The target is an HMA domain-containing protein from Pseudomonadota.

Target sequence (residues written without a prefix): MQTYKIDNMTCGHCAGAVQKAILSVDPQATIKVDLGNREVSVETVAGAGPIADALRAAGYESRAL

Starting antibody Fv (heavy chain H:, light chain L:, each numbered sequentially): VH: EVQLVQSGGGLVKPGGSLRLSCAASGITLSDYEMSWVRQAPGKGLEWVSVIDTDGRTFYADSVKGRFTISRDNSKNTLYLQMNSLRAEDTAVYYCARAIYDNDYGYWLDYWGQGTLVTVSS VL: DIQMTQSPSSLSASVGDRVTITCRASQSISKWLNWYQQKPGKAPKLLIYAIDNLQSGVPSRFSGSGSETEFTLTISSLHPDDFATYYCQQNGGGTYDTFGQGTKVEIK

Modelled complex:
């Protein structure tokens, strides 16, 4: 499970968009959002690179923690 | 009791402007994300815009640059300013309260009664 | 983008019948799938959020199920008050908030 910090994920609408972006890379991903900490934890067979690229393409810059 | 009471619709020519209002009672609007959803005659529902608790705004591509969502906390009222209106904007416009939960997602639990906007020559 | 397709587009049923409405997503989605009821001339009303959670005040004859790409709204025993159009919605924020086209339920 890889956790990403997403500083501009500050609202429910944003959290939904983030989850959809991750699912576009791996529809079988397990995703846990922590909106209060602006973090998302992802269990996936996809690499961290493709996940980060999808998040960036959706407007959500991320960094691995 | 939560109520969302809408006003401001009507008939307007293409290129014109209207401002829709959604006055809330029973809740403080600034505590919630608030959305506009529209329904063209005989058609389904289409999300239009949302304003979050921090005042950030988001728009559907079809309205971006023409519509502006805002709220006045002193009047507990949500607004949708619609400019450069087109025939395809003809719809009933609903305001709705959005709820987010980390485990259950995002849904619209209270809706206004709807306001008809007709854009016709 | 994700399309939500409902089936059937309309149906007729008698009071007391079990009614099933299906919503299919063009891509696998999370469990963030909601159902709304809309009567003619009225605003939509939330019935179910997150696949199978009933909103407060919604009768227990309504239930939801499904996963990945296929989701179902069931009315176990149709009442006259259930004559309406039903919409599914997947949640995705912005351009990803997609409603199904609706299913009209008519009482015979």
């Amino acid at each position: 499970m890889q956790t990403y910090k997403i500083d501009n994920m500050t609202c429910g609408h944003c959290a939904g968009a983030v989850q959809k972006a991750i699912l576009s890379v791996d529809p079988q991903a397990t995703i846990k959002v922590d909106l209060g900490n602006r973090e998302v934890s992802v269990e996936t067979v996809a690499g961290a690179g493709p996940i980060a690229d999808a998040l960036r393409a959706a407007g959500y810059e991320s960094r691995a923690l | 009791e939560v109520q969302l009471v809408q006003s401001g619709g009507g008939l307007v020519k293409p290129g014109g402007s209207l401002r829709l209002s959604c006055a809330a009672s029973g809740i403080t609007l600034s505590d919630y994300e608030m959305s506009w959803v529209r329904q063209a005659p005989g058609k389904g529902l289409e999300w239009v815009s949302v304003i979050d608790t921090d005042g950030r705004t988001f728009y559907a591509d079809s309205v971006k640059g023409r519509f502006t969502i805002s709220r006045d906390n002193s009047k507990n009222t949500l607004y949708l300013q619609m400019n450069s209106l087109r025939a395809e904007d003809t719809a009933v416009y609903y305001c709705a309260r959005a709820i987010y939960d980390n485990d259950y997602g995002y849904w619209l639990d209270y809706w206004g009664q709807g306001t008809l906007v007709t854009v016709s020559s | 983008d994700i399309q939500m397709t409902q089936s059937p587009s309309s149906l007729s049923a008698s009071v007391g019948d079990r009614v099933t409405i299906t919503c299919r997503a063009s891509q696998s989605i999370s469990k963030w799938l909601n159902w709304y009821q809309q009567k003619p001339g009225k605003a939509p009303k939330l019935l179910i959020y997150a696949i199978d959670n009933l909103q407060s005040g919604v009768p227990s004859r309504f239930s939801g199920s499904g996963s990945e790409t296929e989701f179902t709204l069931t009315i176990s025993s149709l009442h006259p008050d259930d004559f309406a159009t039903y919409y599914c919605q997947q949640n995705g924020g912005g351009t990803y908030d997609t409603f199904g086209q609706g299913t009209k339920v008519e009482i015979k």

All structures and binding outcomes here are computed estimates, and none has been measured.

## Step 1

Q: What do H:F58→L and L:G92→S do to the starting design, the first baseline?

A: Predicted affinity is lower, so the baseline stays. H:F58, in CDR-H2, lies against target C11, H13 and C14, while L:G92, in CDR-L3, shares a backbone hydrogen bond with A17. The variant has no reliable pose. Leucine may cover less surface than the ring, or serine may crowd a close backbone approach.

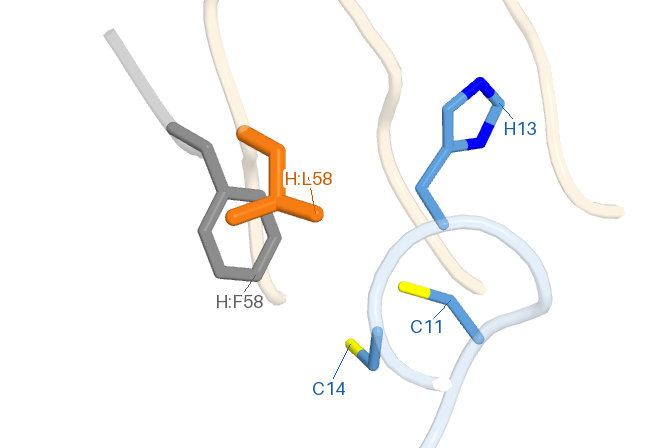
H:F58→L beside target C11, H13 and C14, with the old side chain gray, the new one orange and target residues blue. The close-ups each come from a single predicted structure, whose polar contacts are dashed; the text follows the consensus of the predictions, so the two can differ.

## Step 2

Q: How do H:Y100→T and L:S28→T fare?

A: The pair is inferior by the score and is dropped. H:Y100, in CDR-H3, rests on target G12, A15 and L35, and L:S28, in CDR-L1, meets P27. The new contacts cannot be modelled with confidence. Threonine has far less reach than tyrosine, making the heavy-chain change the likelier cause.

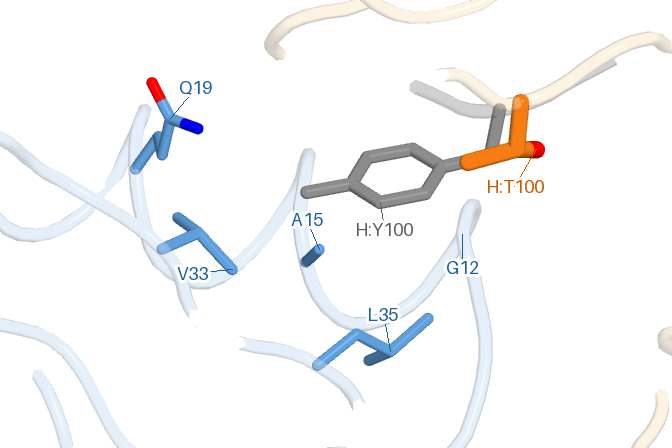
H:Y100→T, overlaid on the baseline pose, near target G12, A15 and L35.

## Step 3

Q: What follows from H:E33→V with H:Y106→R?

A: Predicted affinity is much lower, and neither is kept. H:E33, in CDR-H1, touches target C11 and hydrogen-bonds to the G12 backbone, while H:Y106, in CDR-H3, covers G12 and H13. No dependable pose emerges. Valine cannot make that side-chain bond, and arginine replaces a ring with a flexible charge, so either could be responsible.

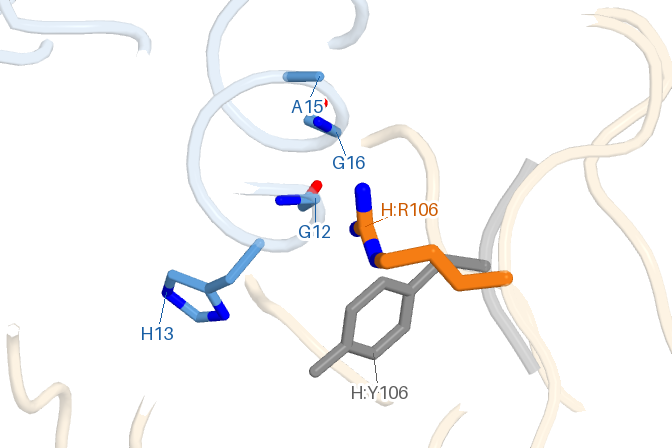
H:Y106→R, overlaid on the baseline pose, near target G12, H13, A15 and G16.

## Step 4

Q: What is the effect of H:R56→S alone?

A: It is predicted to destabilize the complex and is discarded. H:R56, in CDR-H2, lies against target loop residue T10 and hydrogen-bonds to it. The variant's placement is uncertain, but serine is probably too short to do the same.

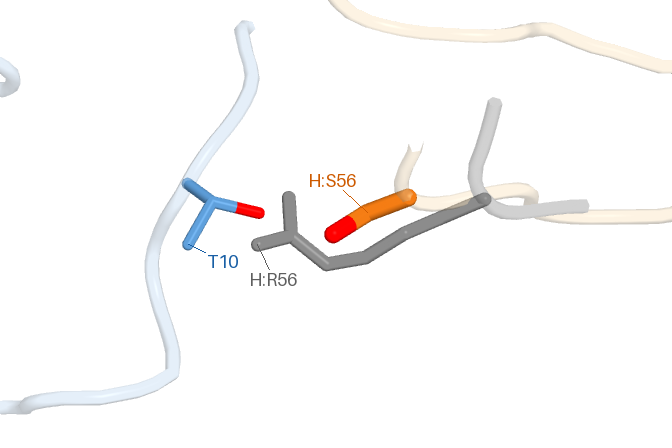
H:R56→S beside target T10.

## Step 5

Q: How does H:F58→Y combined with H:Y100→T compare?

A: Predicted affinity falls, leaving the baseline in place. The original rings cover target C11, H13 and C14, and G12, A15 and L35, respectively, and the variant cannot be positioned reliably. Sharing H:Y100→T with step 2 casts suspicion on that change, though the added hydroxyl at H:58 may also matter.

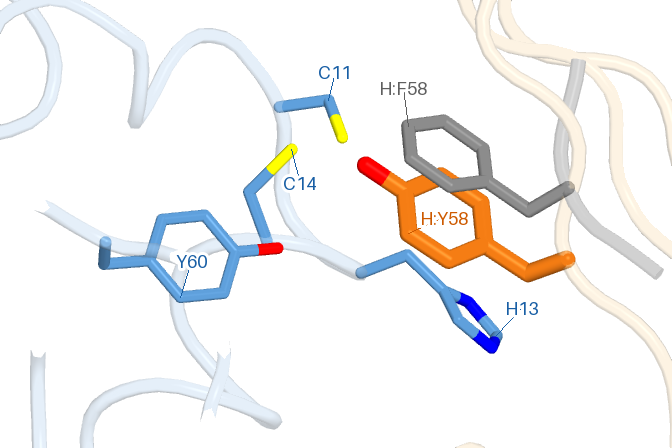
H:F58→Y near target C11, H13, C14 and Y60.

## Step 6

Q: What happens with H:Y106→F and L:S28→R?

A: Predicted affinity is about the same, and the baseline is retained. H:F106 keeps contact with target G12 but loses H13. L:R28 trades packing on P27 for hydrogen bonds to the P27 and A29 backbones. Elsewhere, L:D1 gains a salt bridge with K20, H:N102 meets D34, and L:W32 shifts from Q19 to A15. Gains and losses may cancel.

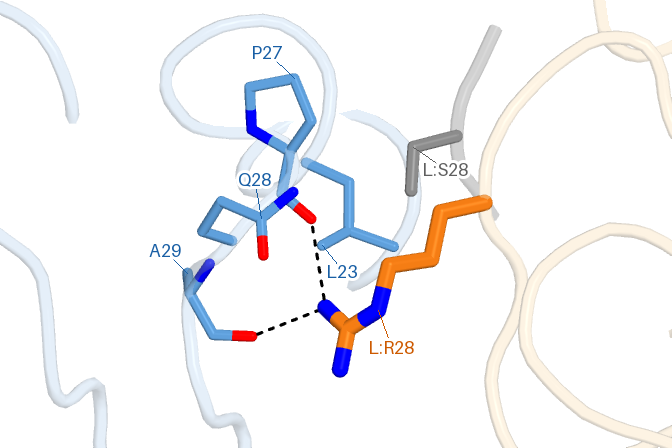
L:S28→R near target L23, P27, Q28 and A29.

## Step 7

Q: What do H:N102→D and L:N91→G do?

A: Predicted affinity is higher, and the pair enters the baseline. In CDR-H3, H:N102 touches target strand residue V33 and hydrogen-bonds to its backbone. H:D102 still touches V33 but bonds to the L35 backbone instead, despite lying near the like-charged D34. In CDR-L3, L:N91 grazes G16, whereas L:G91 has no stable contact. The carboxylate may be a better acceptor, or glycine may let its loop settle, but neither is tested alone.

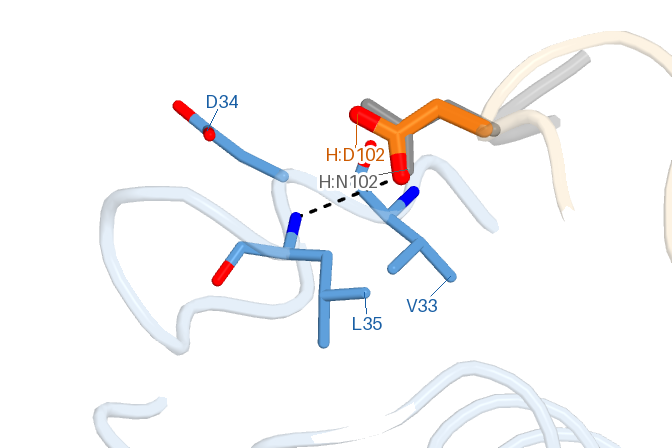
H:N102→D beside target V33, D34 and L35.

## Step 8

Q: How does H:Y100→S fare on its own?

A: It is far inferior by the score and is rejected. The tyrosine spans target G12, A15 and L35, and with serine no trustworthy pose is found. This isolated change suggests that the ring's broad nonpolar surface matters, consistent with both threonine variants.

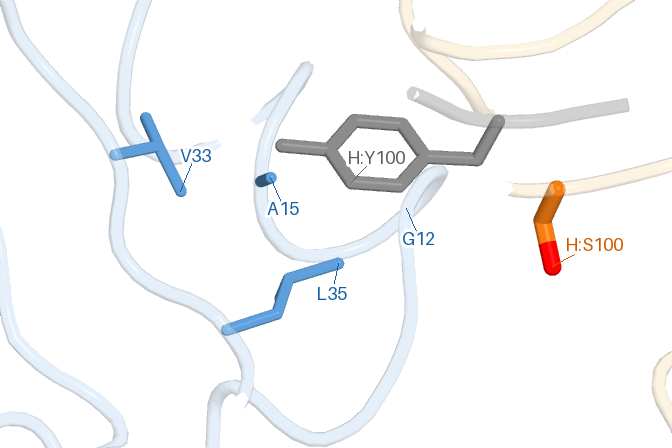
H:Y100→S near target G12, A15, V33 and L35.

## Step 9

Q: What comes of H:D102→F with L:G92→R?

A: They are predicted to destabilize the complex greatly, so the baseline holds. H:D102 bonds to the target L35 backbone, which a phenylalanine side chain cannot do. L:G92 now skims the helix from G12 to K20, where arginine might be crowded or repelled by the lysine. With no reliable pose, both explanations are tentative.

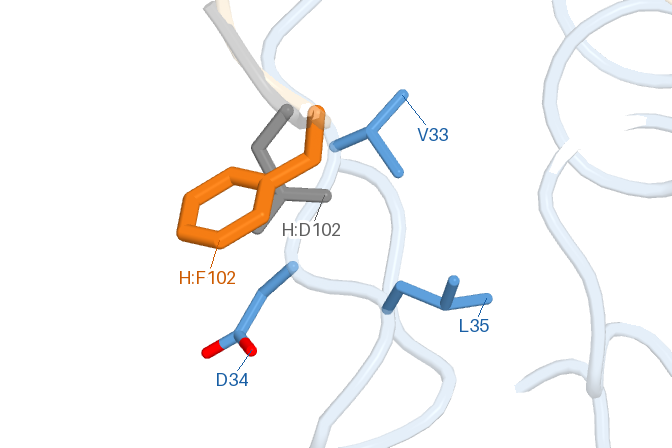
H:D102→F, overlaid on the baseline pose, near target V33, D34 and L35.

## Step 10

Q: How do H:R56→L and H:Y100→K compare with the baseline?

A: Predicted affinity drops sharply, and both are set aside. The variant's contacts are unresolved, but leucine cannot reproduce the arginine's hydrogen bond to target T10. Lysine would put a charge on the nonpolar G12, A15 and L35 patch that tyrosine covers.

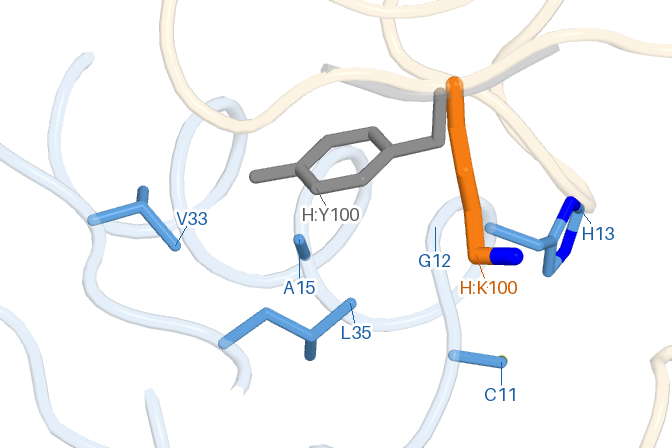
H:Y100→K, overlaid on the baseline pose, near target G12, A15 and L35.

## Step 11

Q: What is the result of H:E33→T and L:G93→D?

A: The variant is much inferior by the score and goes no further. In this baseline, H:E33 bonds to the backbone of both target G12 and H13, and L:G93, in CDR-L3, brushes H13 and K20. No firm pose results. Threonine probably falls short of those backbone groups, and aspartate may lack room despite the nearby positive charge.

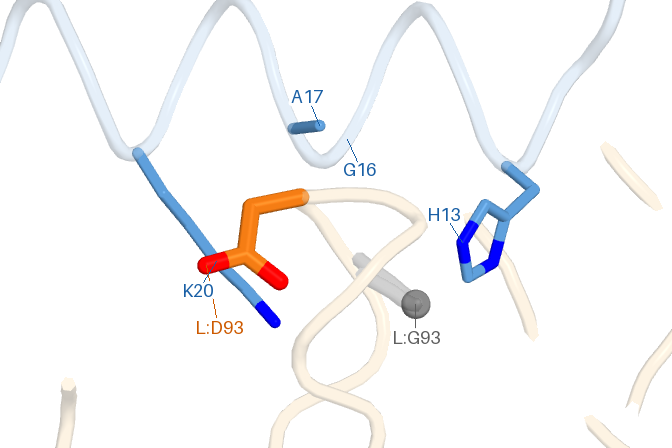
L:G93→D, overlaid on the baseline pose, near target H13, G16, A17 and K20.

## Step 12

Q: What do H:R56→Y and L:W32→R bring?

A: Predicted affinity is far lower, so the baseline stands. H:R56 bonds to target T10, and L:W32, in CDR-L1, lies over helix residues G16 and Q19. The replacements cannot be placed confidently. Since G16 has no side chain, a flat indole probably fits there better than arginine, though losing H:R56 could also explain the result.

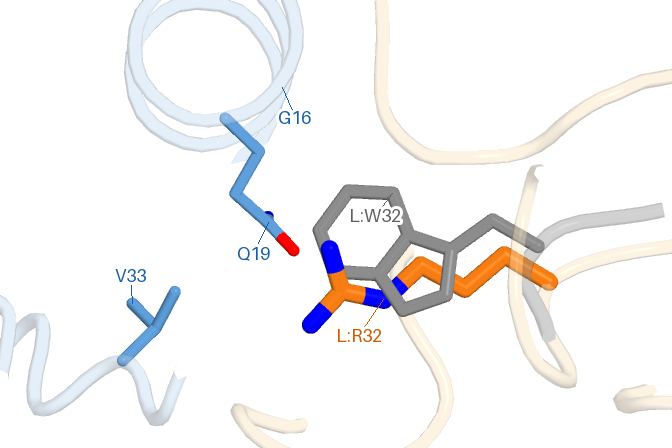
L:W32→R near target G16, Q19 and V33.

## Step 13

Q: How do H:D52→F and L:S28→Y fare?

A: A large destabilization of the complex is predicted, and neither is adopted. H:D52, in CDR-H2, sits against target C11, and L:S28 against P27. The new arrangement is uncertain. Either ring could be too bulky, although L:28 accommodates a long arginine in step 6.

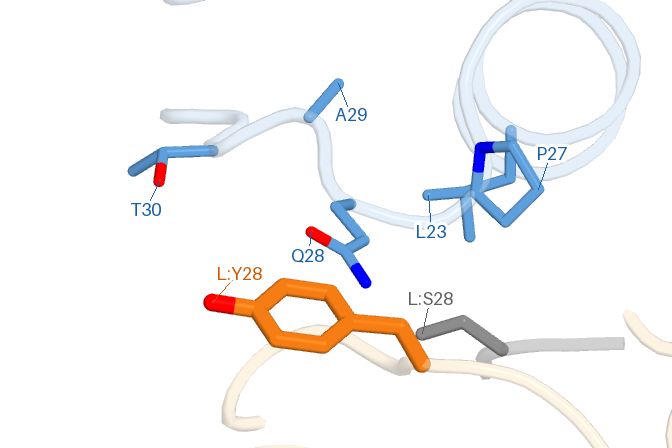
L:S28→Y near target L23, P27, Q28, A29 and T30.

## Step 14

Q: What happens with H:V50→S and L:G93→E?

A: Predicted affinity is much lower, and the baseline is unchanged. H:V50, in CDR-H2, supports target H13, while L:G93 lightly touches H13 and K20. The variant yields no convincing pose. Serine removes nonpolar surface, and glutamate may crowd the helix, as suspected for aspartate.

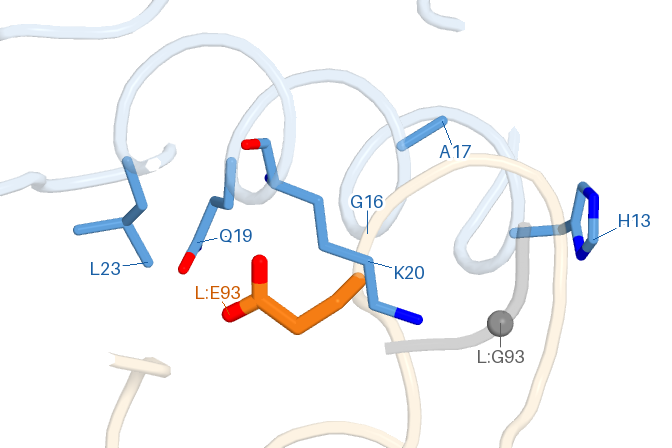
L:G93→E, overlaid on the baseline pose, near target H13, G16, A17 and K20.

## Step 15

Q: What does H:D52→A do alone?

A: It is predicted to stabilize the complex and joins the baseline. Alanine keeps the aspartate's contact with target C11, and neighbouring H:D54 gains a hydrogen bond to T10. A small nonpolar group may suit the cysteine by avoiding a partly buried charge without adding phenylalanine's bulk.

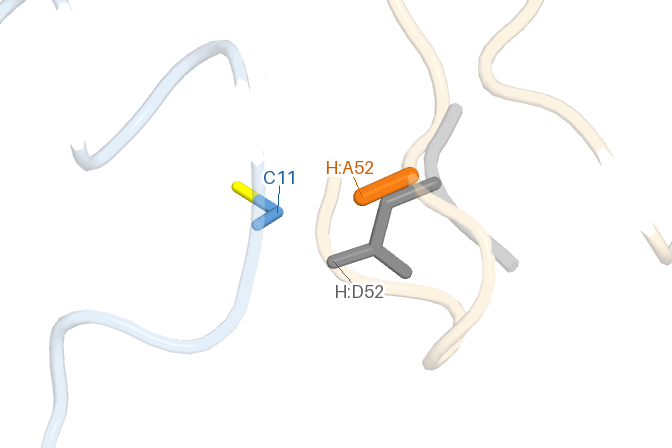
H:D52→A beside target C11.

## Step 16

Q: How do L:S30→G and L:K31→Y, both in CDR-L1, compare?

A: The pair is superior by the score and is carried forward. L:S30 hydrogen-bonds to target Q19, whereas L:G30 only grazes Q19 and L23. L:K31 has no lasting contact, and L:Y31 just brushes Q19. The L:I29 backbone gains a bond to Q19, while bonds from L:W32 to Q19 and from L:Q90 to K20 disappear. The loop may sit more comfortably, but these contacts do not clearly explain the gain or credit either change.

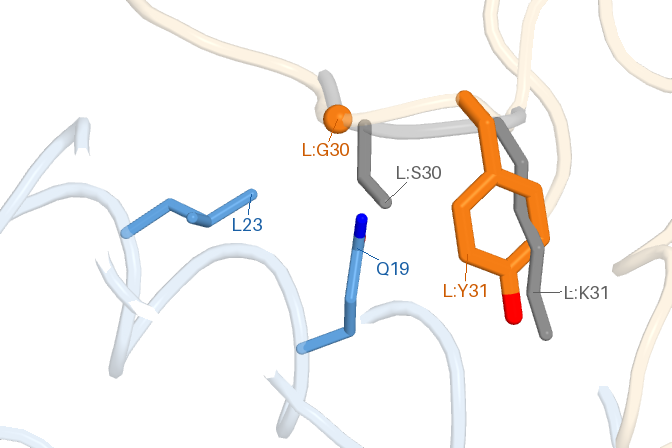
L:S30→G and L:K31→Y near target Q19 and L23.

## Step 17

Q: What follows from H:F58→Y with L:G93→S?

A: Predicted affinity is far lower, and both are discarded. H:Y58 retains target C11 and H13 but loses C14. L:G93 shares a backbone hydrogen bond with H13, whereas L:S93 merely skims H13, A17 and K20. The bond from the L:G92 backbone to K20 also goes. Serine may displace the loop, though the tyrosine could contribute.

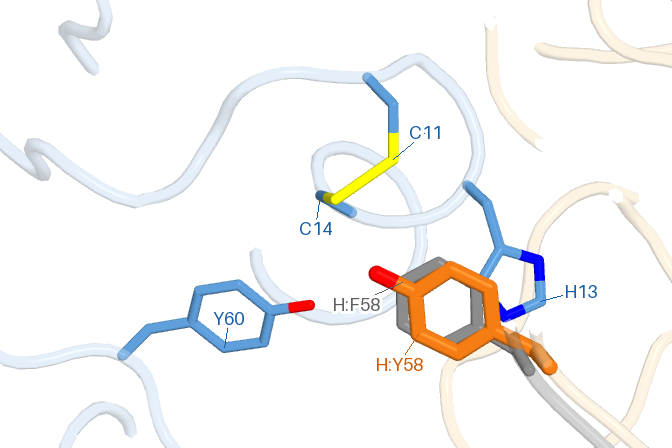
H:F58→Y near target C11, H13, C14 and Y60.

## What this target wants

The best design is the baseline from step 16, carrying H:D52→A, H:N102→D, L:S30→G, L:K31→Y and L:N91→G. Its predicted affinity is much higher than the starting design's, and its interface is modelled with confidence.

Final sequence: VH: EVQLVQSGGGLVKPGGSLRLSCAASGITLSDYEMSWVRQAPGKGLEWVSVIATDGRTFYADSVKGRFTISRDNSKNTLYLQMNSLRAEDTAVYYCARAIYDDDYGYWLDYWGQGTLVTVSS VL: DIQMTQSPSSLSASVGDRVTITCRASQSIGYWLNWYQQKPGKAPKLLIYAIDNLQSGVPSRFSGSGSETEFTLTISSLHPDDFATYYCQQGGGGTYDTFGQGTKVEIK

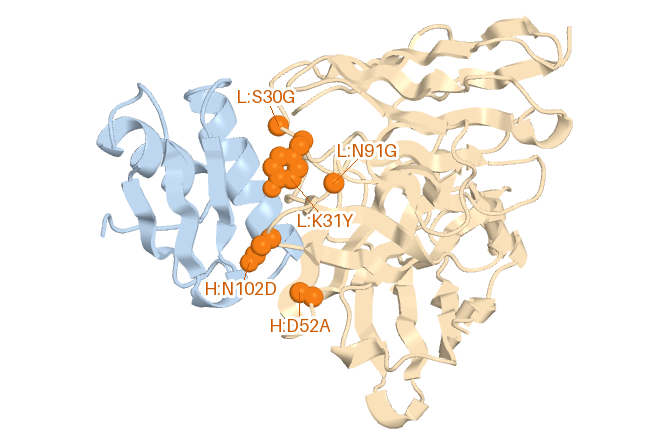
The final complex, with the target pale blue, the binder pale orange and side chains that differ from the start as orange spheres.

Around target T10 to C14, the predictions favor a long hydrogen-bond donor at H:R56, a small nonpolar residue at H:A52, and a carboxylate reaching the backbone at H:E33. H:W47, H:V50, H:F58 and H:Y106 surround H13. Beside them, the predictions favor a broad ring at H:Y100 over G12, A15 and L35, and accept a short acceptor at H:D102.

Along the target helix, they favor the flat L:W32 over G16 and glycines at L:91 to L:94, whose backbones bond to H13 and K20. The evidence is firmest for H:A52, H:R56 and H:Y100, where single changes are tested. The other preferences rest on paired changes or modelled contacts.

The predictions argue against shortening H:R56 or H:Y100 and, less certainly, against altering H:E33 or H:F58, putting bulk at H:52 or H:102, or adding side chains at L:G92 and L:G93.